# Side chains at the interface of a minibinder and a Corynebacterium chemotaxis protein

The target was a Corynebacterium chemotaxis protein, possibly a single domain of it: MTDVFFDEQDVSQRLNRVIEENQAQRSAHMADVPAFSPAAAGRDFAGQGARIQAMLERLHSRGVWRLDNITATAAAARAQIKEFSALDEANAASLTHAEPSFGGGVR

The starting design was a 68-residue minibinder: PSLMEQAEMALAVVEGNRGSNKSFVADAEVLLNIQAGIVREKQKDPKAAKAFVKELKKYLKSLKKIFQ

This is the structural model for those sequences.
């Protein structure tokens, strides 16, 4: 087994860990929706209360978007590494059958 | 660069995106502190002001825990 196959597995495992961590962080973030009650801020501050709550909702949504973007990027990278691993295995098999080499280490 | 070097670069991009969570939290802290200042200045009911500021601080604490 070459260093390429070994390193690919390590990179893929790290990407899996990133996805798992981000999904757990996302679940915690979705469970912690900011309290927004313009009426609880009082009628005198209903307008400002509503603006603060709109800002909180945008901030919460940006947090979700960041976590989803990291997960999507990690999943895309993992798929790319799978394609690399499959190509590398095909090339190694072809070289083994096509050439009985000059001593294994010279290439 | 080799295909494995390309994979390592992709992992570095993903890990750098996680690092930008610190920037997101820093920006959120600035925004939430500004809102707390507005509440203290404009909310004349001190009990309501204290409760609202407490909720803003609680949410910032949650962001720091989640996006670390």
């Amino acid at each position: 087994m070459t260093d390429v196959f070994f390193d690919e597995q390590d990179v893929s495992q790290r990407l899996n860990r990133v996805i798992e961590e981000n999904q757990a962080q996302r679940s915690a973030h979705m469970a912690d929706v900011p309290a927004f009650s313009p009426a609880a801020a009082g009628r005198d501050f209903a307008g400002q209360g509503a603006r603060i709550q709109a800002m909180l909702e945008r901030l919460h949504s940006r947090g979700v978007w960041r976590l989803d973007n990291i997960t999507a990027t990690a999943a895309a990278a993992r798929a790319q590494i799978k394609e690399f691993s499959a190509l590398d295995e095909a090339n190694a098999a072809s070289l083994t059958h096509a050439e009985p080499s000059f001593g294994g280490g010279v290439r | 660069p080799s295909l494995m070097e390309q994979a390592e670069m992709a992992l570095a991009v993903v890990e750098g995106n996680r690092g930008s969570n610190k920037s997101f939290v820093a920006d959120a802290e600035v925004l939430l502190n500004i809102q707390a200042g507005i509440v203290r200045e404009k909310q004349k009911d001190p009990k309501a002001a204290k409760a609202f500021v407490k909720e803003l601080k609680k949410y910032l604490k949650s962001l720091k825990k989640i996006f670390q």

The binder laid two helices against a long, mostly helical site. Its first helix ran from target Phe84 and Ile81, past Val18, Ile70 and Arg66, to Leu59, Met55 and Phe45. Its second returned along the target loop bearing Phe36 and Asp32, ending near target His29.

All structures and outcomes here were computed, and none was checked by experiment. Each round edited the best binder so far, called the parent, and was judged against it.

## Packing along the target helices

Round 1 combined p.Ser62His and p.Ile66Phe. Binder Ser62 had hydrogen-bonded to target Asp32, while Ile66 lay against target Gln25, Ala28 and His29. Following these edits, the target was predicted to be bound far worse than by the parent. No reliable binding pose emerged. Two larger rings may have crowded this end of the interface, but neither could be blamed individually.

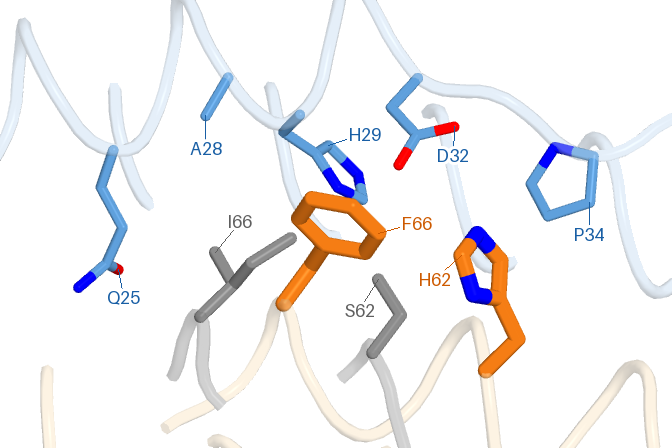
The site of p.Ser62His and p.Ile66Phe, with old side chains in gray, new ones in orange, and target Gln25, Ala28, His29 and Asp32 in blue. Each close-up shows one of several predicted models, with close polar atoms joined by dashes; only those that persist from model to model count as bonds in the text.

Round 2 made p.Val14Phe, where the valine had nestled among target Val18, Thr73 and Ala74. Grafting it onto the parent loosened the predicted grip. Phenylalanine retained only target Val18, and binder Arg18 lost touch with target Ile70. The space between these target helices probably suited a compact side chain better than a ring.

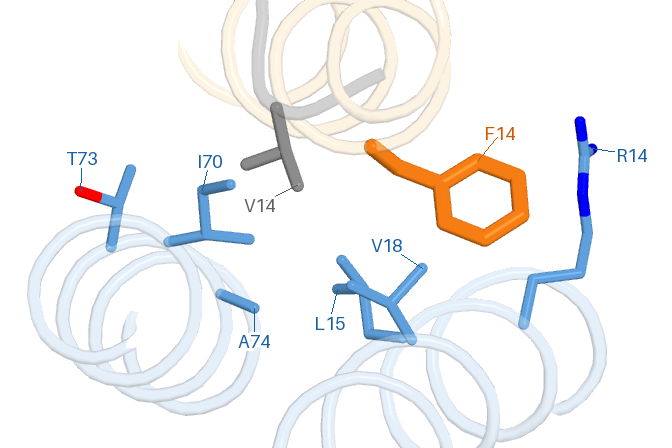
The edit p.Val14Phe among target Val18, Ile70, Thr73 and Ala74.

Round 3 tested p.Ala28Phe at an alanine resting on target Leu59. So edited, the binder was expected to bind less readily. The ring reached target Met55, Arg58 and Leu59, but the pose shifted: binder Val14 left target Val18 and Ala74, and binder Arg18 lost its salt bridge to target Glu21. Making room for the ring apparently cost more than the new contacts returned.

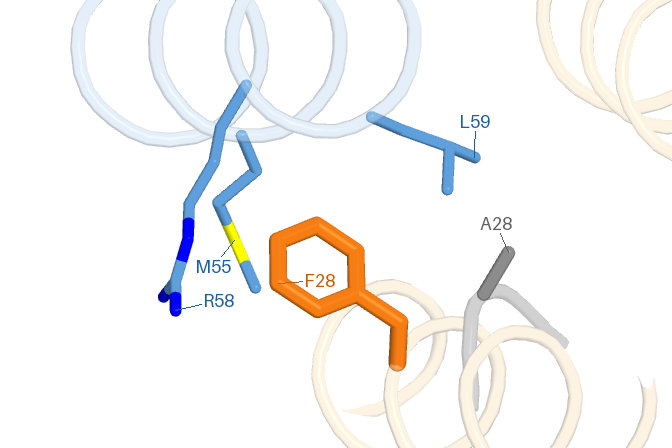
The edit p.Ala28Phe beside target Met55, Arg58 and Leu59, with the old binder laid onto the new pose.

Round 4 introduced p.Gln35Phe, replacing a glutamine that lay against target Ile52 and Met55. After this edit, modelled binding was far worse than the parent's, and the binder could not be placed with confidence. Despite the hydrophobic neighbours, a rigid ring may not have fitted where a slender, flexible side chain had.

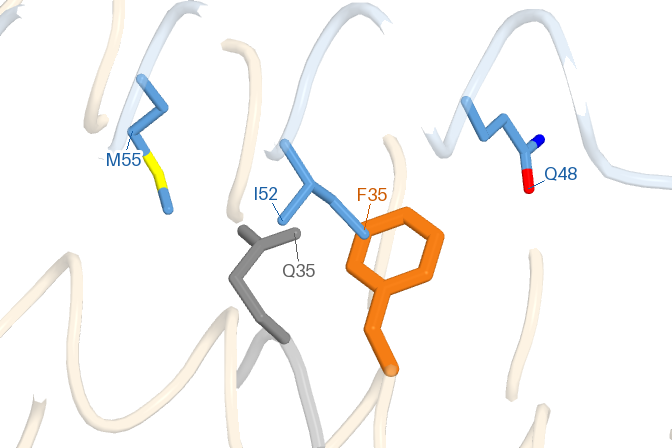
The edit p.Gln35Phe with target Gln48, Ile52 and Met55.

## The target stretch from Asp32 to Phe45

Round 5 paired p.Gln43Val with p.Tyr59Val. Binder Gln43 had hydrogen-bonded to the backbone of target Ala41 and touched Phe45; binder Tyr59 had covered target Pro34, Leu56, Leu59 and His60. Adding the pair greatly weakened the predicted grip, leaving no dependable pose. Valine probably could not fill the tyrosine's broad footprint, although that edit was not tested alone.

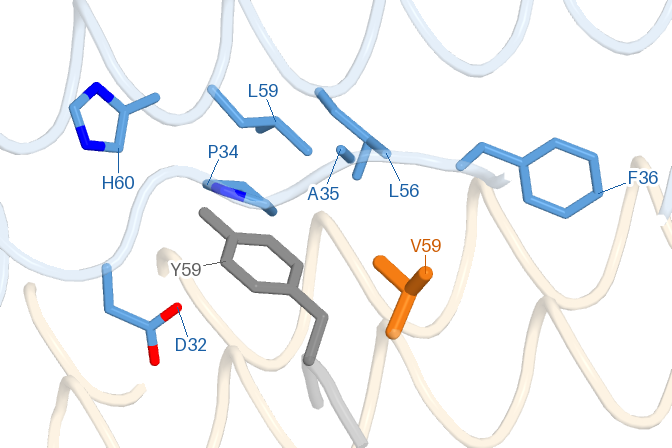
The edit p.Tyr59Val facing target Pro34, Leu56, Leu59 and His60.

Round 6 made p.Phe52Thr, where the ring had leaned on target Ala41. The binder was now predicted to bind more readily, and it became the parent. Threonine met target Phe36. Elsewhere, binder Leu32 reached target Met55 and binder Gln35 hydrogen-bonded to target Gln48, though binder Leu63 left target Leu59. Removing bulk plausibly let the neighbouring helix settle more snugly.

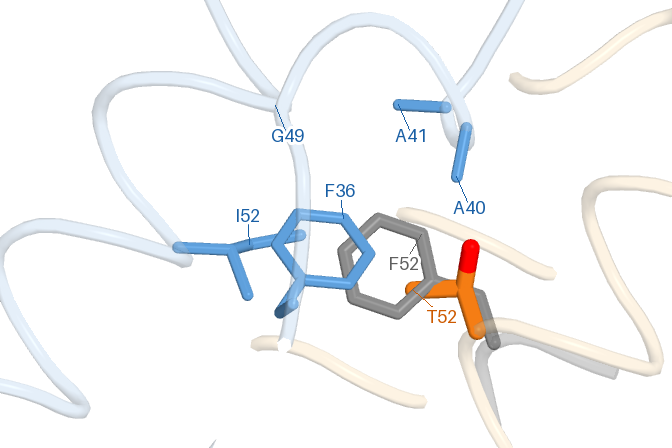
The edit p.Phe52Thr near target Phe36, Ala40 and Ala41.

Round 7 combined p.Lys58Arg and p.Lys65Arg, at lysines with no lasting target contact. Following these edits, the target was expected to be bound better than by the parent, and both were carried forward with Thr52. Each arginine formed a salt bridge with target Asp32. Binder Tyr59 moved its hydrogen bond from the backbone of target His60 to the side chain and left target Leu59. Since charge was unchanged, arginine's reach and broad hydrogen-bonding group likely mattered, with the credit belonging to the pair.

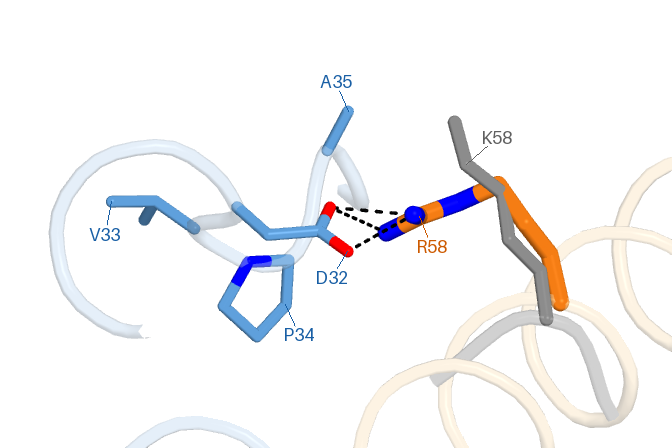
The edit p.Lys58Arg beside target Asp32, Val33, Pro34 and Ala35.

## The surface around target Arg14

Round 8 tested p.Leu11Lys, at a leucine that rested on target Arg14 in this parent. Grafting it on left the predicted grip about unchanged, and it was not kept. Lysine found no steady partner, and several distant contacts lapsed. New ones may have compensated, including binder Ala7 against target Phe6 and a hydrogen bond from binder Asn17 to target Asn22.

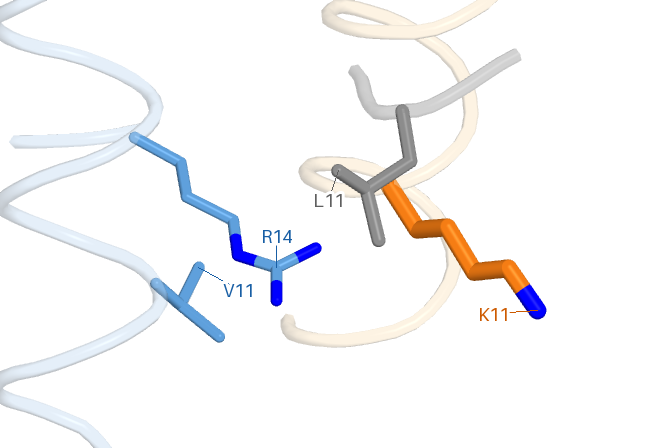
The edit p.Leu11Lys near target Val11 and Arg14.

## The rim around target Ala35 and Phe45

Round 9 joined p.Gln43Lys to p.Glu55Tyr. Binder Gln43 had engaged target Ala41 and Phe45, while binder Glu55 touched target Ala35 and hydrogen-bonded to its backbone. The variant was predicted to bind much as before, so the parent stayed. Lysine made no lasting contact; tyrosine kept the backbone bond and added target Phe36 and Leu56. That packing may have offset the losses, which included the salt bridge from binder Arg65 to target Asp32.

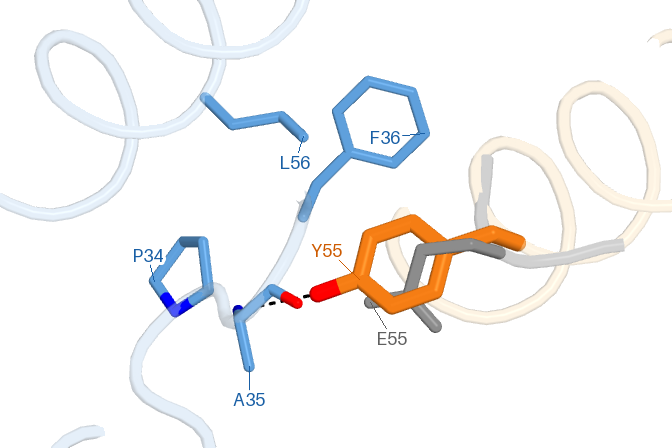
The edit p.Glu55Tyr with target Pro34, Ala35, Phe36 and Leu56.

Round 10 combined p.Val13Leu, at a valine touching target Thr73, with p.Glu55Arg, at the glutamate bonded to target Ala35. Following both, the target was modelled as bound about as well as by the parent, and neither was retained. Leucine lost the valine's contact, while arginine preserved the backbone bond and met target Phe36. Binder Arg58 lost its bridge to target Asp32. Tolerance of the reversal suggested that position 55 did not need a negative charge.

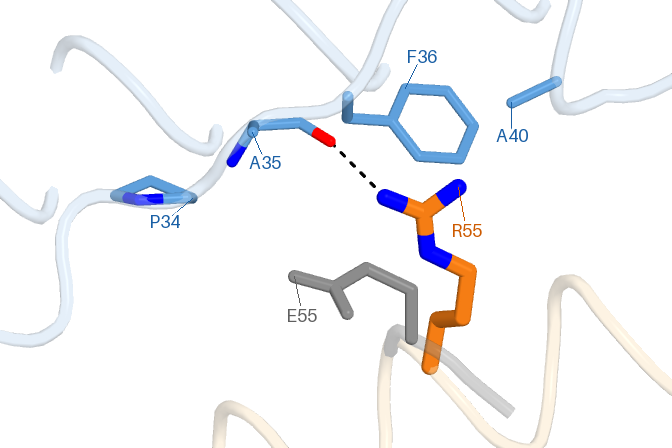
The edit p.Glu55Arg beside target Pro34, Ala35, Phe36 and Ala40.

Round 11 made p.Gln43Met, at the glutamine that bonded to the backbone of target Ala41 and lay on Phe45. Placing it in the parent left the computed grip essentially the same, and it was set aside. Methionine touched both target residues without the hydrogen bond, which therefore seemed dispensable, although a new salt bridge from binder Glu15 to target Arg14 could have masked a cost.

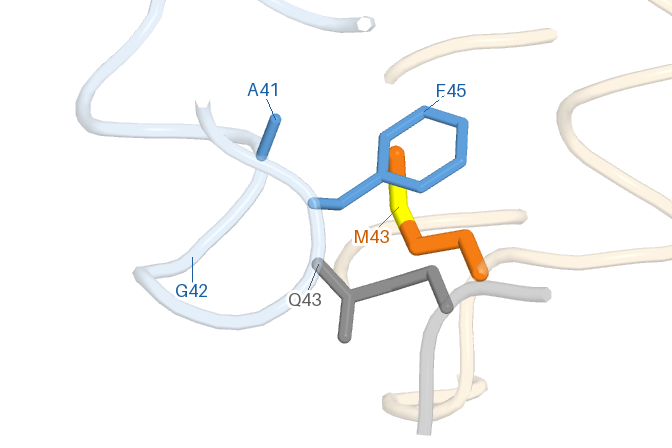
The edit p.Gln43Met near target Ala41, Gly42 and Phe45.

Round 12 paired p.Ala48Glu with p.Glu55Phe. Binder Ala48 had only grazed target Ala40, Ala41 and Gly42, and binder Glu55 had held target Ala35. With these edits the binder was expected to bind as before, and the parent stood. The new glutamate remained peripheral, while phenylalanine spread over target Pro34, Ala35, Phe36 and Leu56. Binder Tyr59 and Arg65 lost their polar links to target His60 and Asp32, perhaps cancelling the gain.

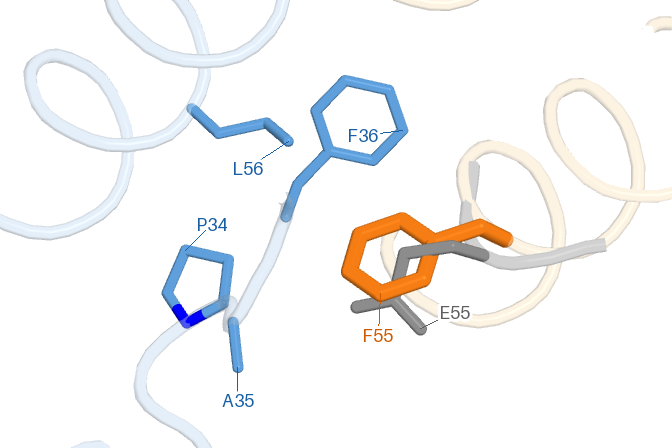
The edit p.Glu55Phe facing target Pro34, Ala35, Phe36 and Leu56.

Round 13 changed that same partner of target Ala35 alone, through p.Glu55Met. Afterwards, predicted binding roughly matched the parent's, and glutamate stayed. Methionine lay against target Phe36 and Leu56 but lacked the backbone bond, and the same links from binder Tyr59 and Arg65 disappeared. Again, polar contacts seemed to have been traded evenly for hydrophobic ones.

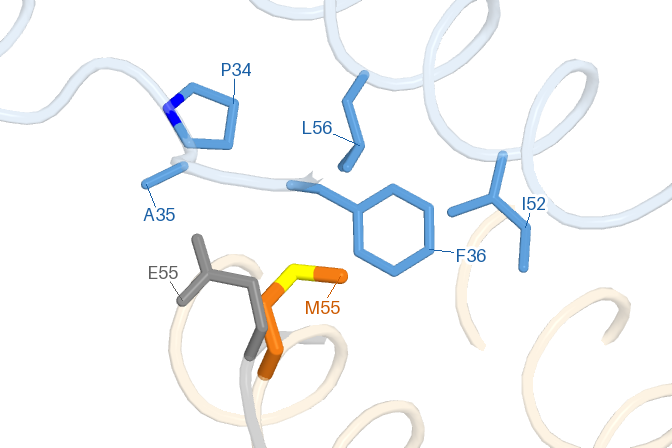
The edit p.Glu55Met with target Ala35, Phe36, Ile52 and Leu56.

Round 14 tested p.Ile38Val, at an isoleucine touching target Gln48. Grafting it onto the parent made no appreciable difference to the predicted grip, and it was not adopted. Valine maintained the contact, so the extra carbon of isoleucine probably contributed little.

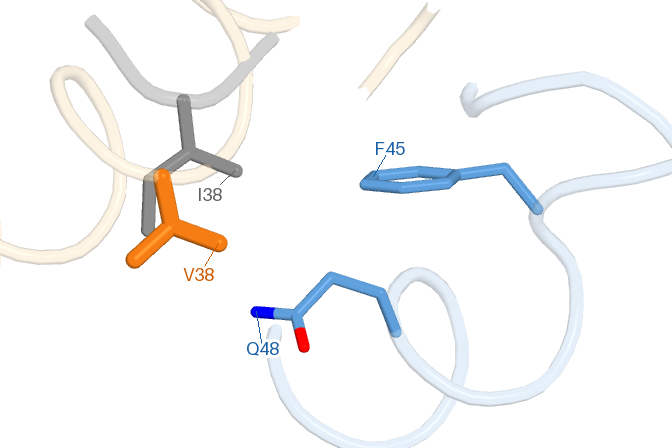
The edit p.Ile38Val beside target Phe45 and Gln48.

## The target faces around Ile70 and Val11

Round 15 introduced p.Asn21Glu, where the asparagine had hydrogen-bonded to target Arg66. The resulting binder was predicted to bind less readily. Glutamate rested against target Ile70 and formed no salt bridge with the arginine. Giving up a hydrogen bond while placing a charge beside a hydrophobic side chain was the likely cost.

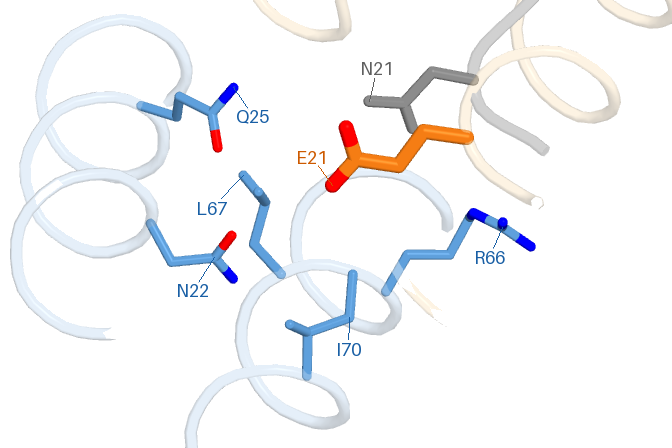
The edit p.Asn21Glu among target Asn22, Gln25, Arg66 and Ile70.

Round 16 made p.Asn17Lys, at an asparagine lying against target Ile70. Following this edit, the target was predicted to be bound better, and the variant became the parent. Lysine hydrogen-bonded to target Asn69 and Thr73 and also packed against the threonine. Its longer chain probably delivered a hydrogen-bond donor to polar groups that asparagine had not reached.

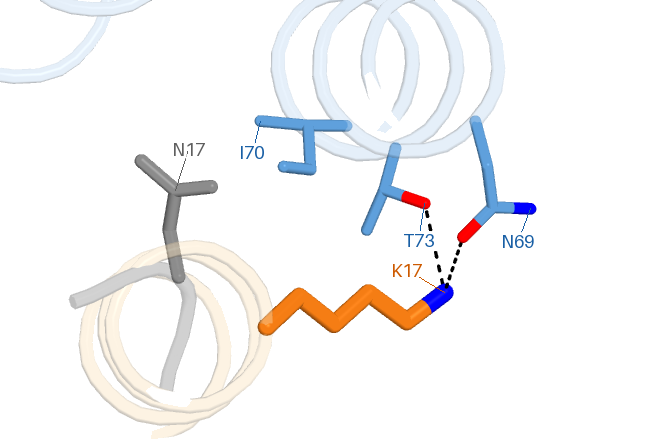
The edit p.Asn17Lys with target Asn69, Ile70 and Thr73, the old binder overlaid on the new pose.

Round 17 tested p.Glu8Lys, at a glutamate without a steady target partner. Adding it left the modelled grip about the same, and it was not kept. Lysine was equally unengaged, consistent with a position outside the interface. The distant bridge from binder Arg65 to target Asp32 vanished, for no reason evident from the contacts.

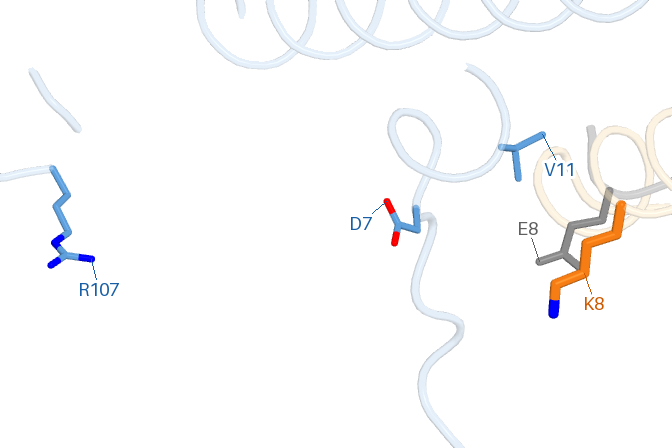
The edit p.Glu8Lys with target Asp7, Val11 and Arg107.

Round 18 combined p.Arg18Met and p.Ala28Arg. Binder Arg18 had lain across target Val18 and Ile70 and formed a salt bridge with target Glu21; binder Ala28 had touched target Leu59. Carrying both edits, the binder was expected to bind far less readily, and no trustworthy pose remained. Removing the bridge, pushing a bulky charge toward the leucine, or both could have been responsible.

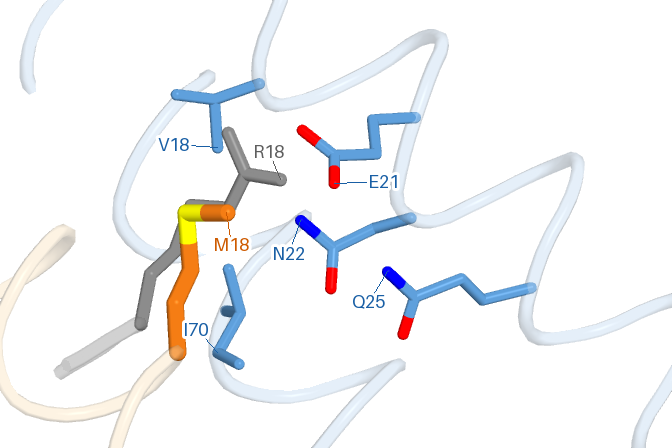
The edit p.Arg18Met near target Val18, Glu21 and Ile70.

## The interface as a whole

The best design came from round 16 and carried p.Asn17Lys, p.Phe52Thr, p.Lys58Arg and p.Lys65Arg. Its predicted binding was far better than that of the start.

Its sequence was: PSLMEQAEMALAVVEGKRGSNKSFVADAEVLLNIQAGIVREKQKDPKAAKATVKELKRYLKSLKRIFQ

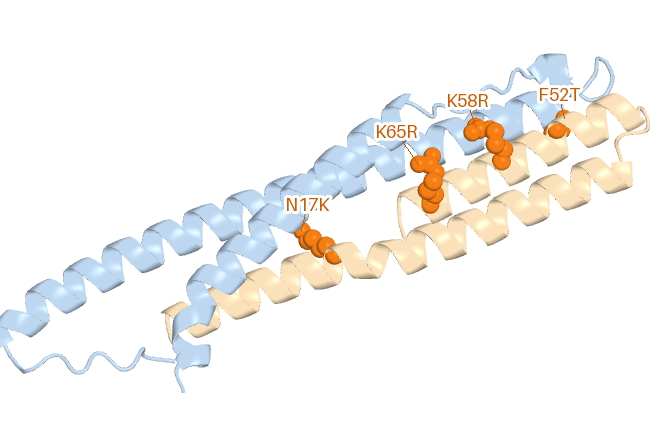
The whole final complex, with the target pale blue, the binder pale orange, and side chains that differ from the start as orange spheres.

The predictions favored a closely fitted hydrophobic strip with polar contacts alongside. On the binder's first helix, this meant compact Val14, small Ala28 against target Leu59, and flexible Gln35. Binder Phe24, Leu32 and Phe67 also supplied packing but were never varied. Binder Arg18, Tyr59, Ser62 and Ile66 looked worth preserving, though each was changed only alongside another edit.

The preferred binder also had a small threonine at 52 beside target Phe36, a long donor at 17 for target Asn69 and Thr73, and neutral Asn21 for target Arg66. Arginines at 58 and 65 were favored as a pair near target Asp32, although either bridge could lapse in variants that ranked about the same. Binder positions 8, 11, 13, 38, 43, 48 and 55 each accepted at least one substitution without a clear change.

The predictions argued against phenylalanine at binder positions 14, 28 and 35, glutamate at 21, and enlarging 62 and 66 together. They favored side chains sized to the available space and polar groups able to reach a partner, while extra hydrophobic contact at the rim brought no evident gain.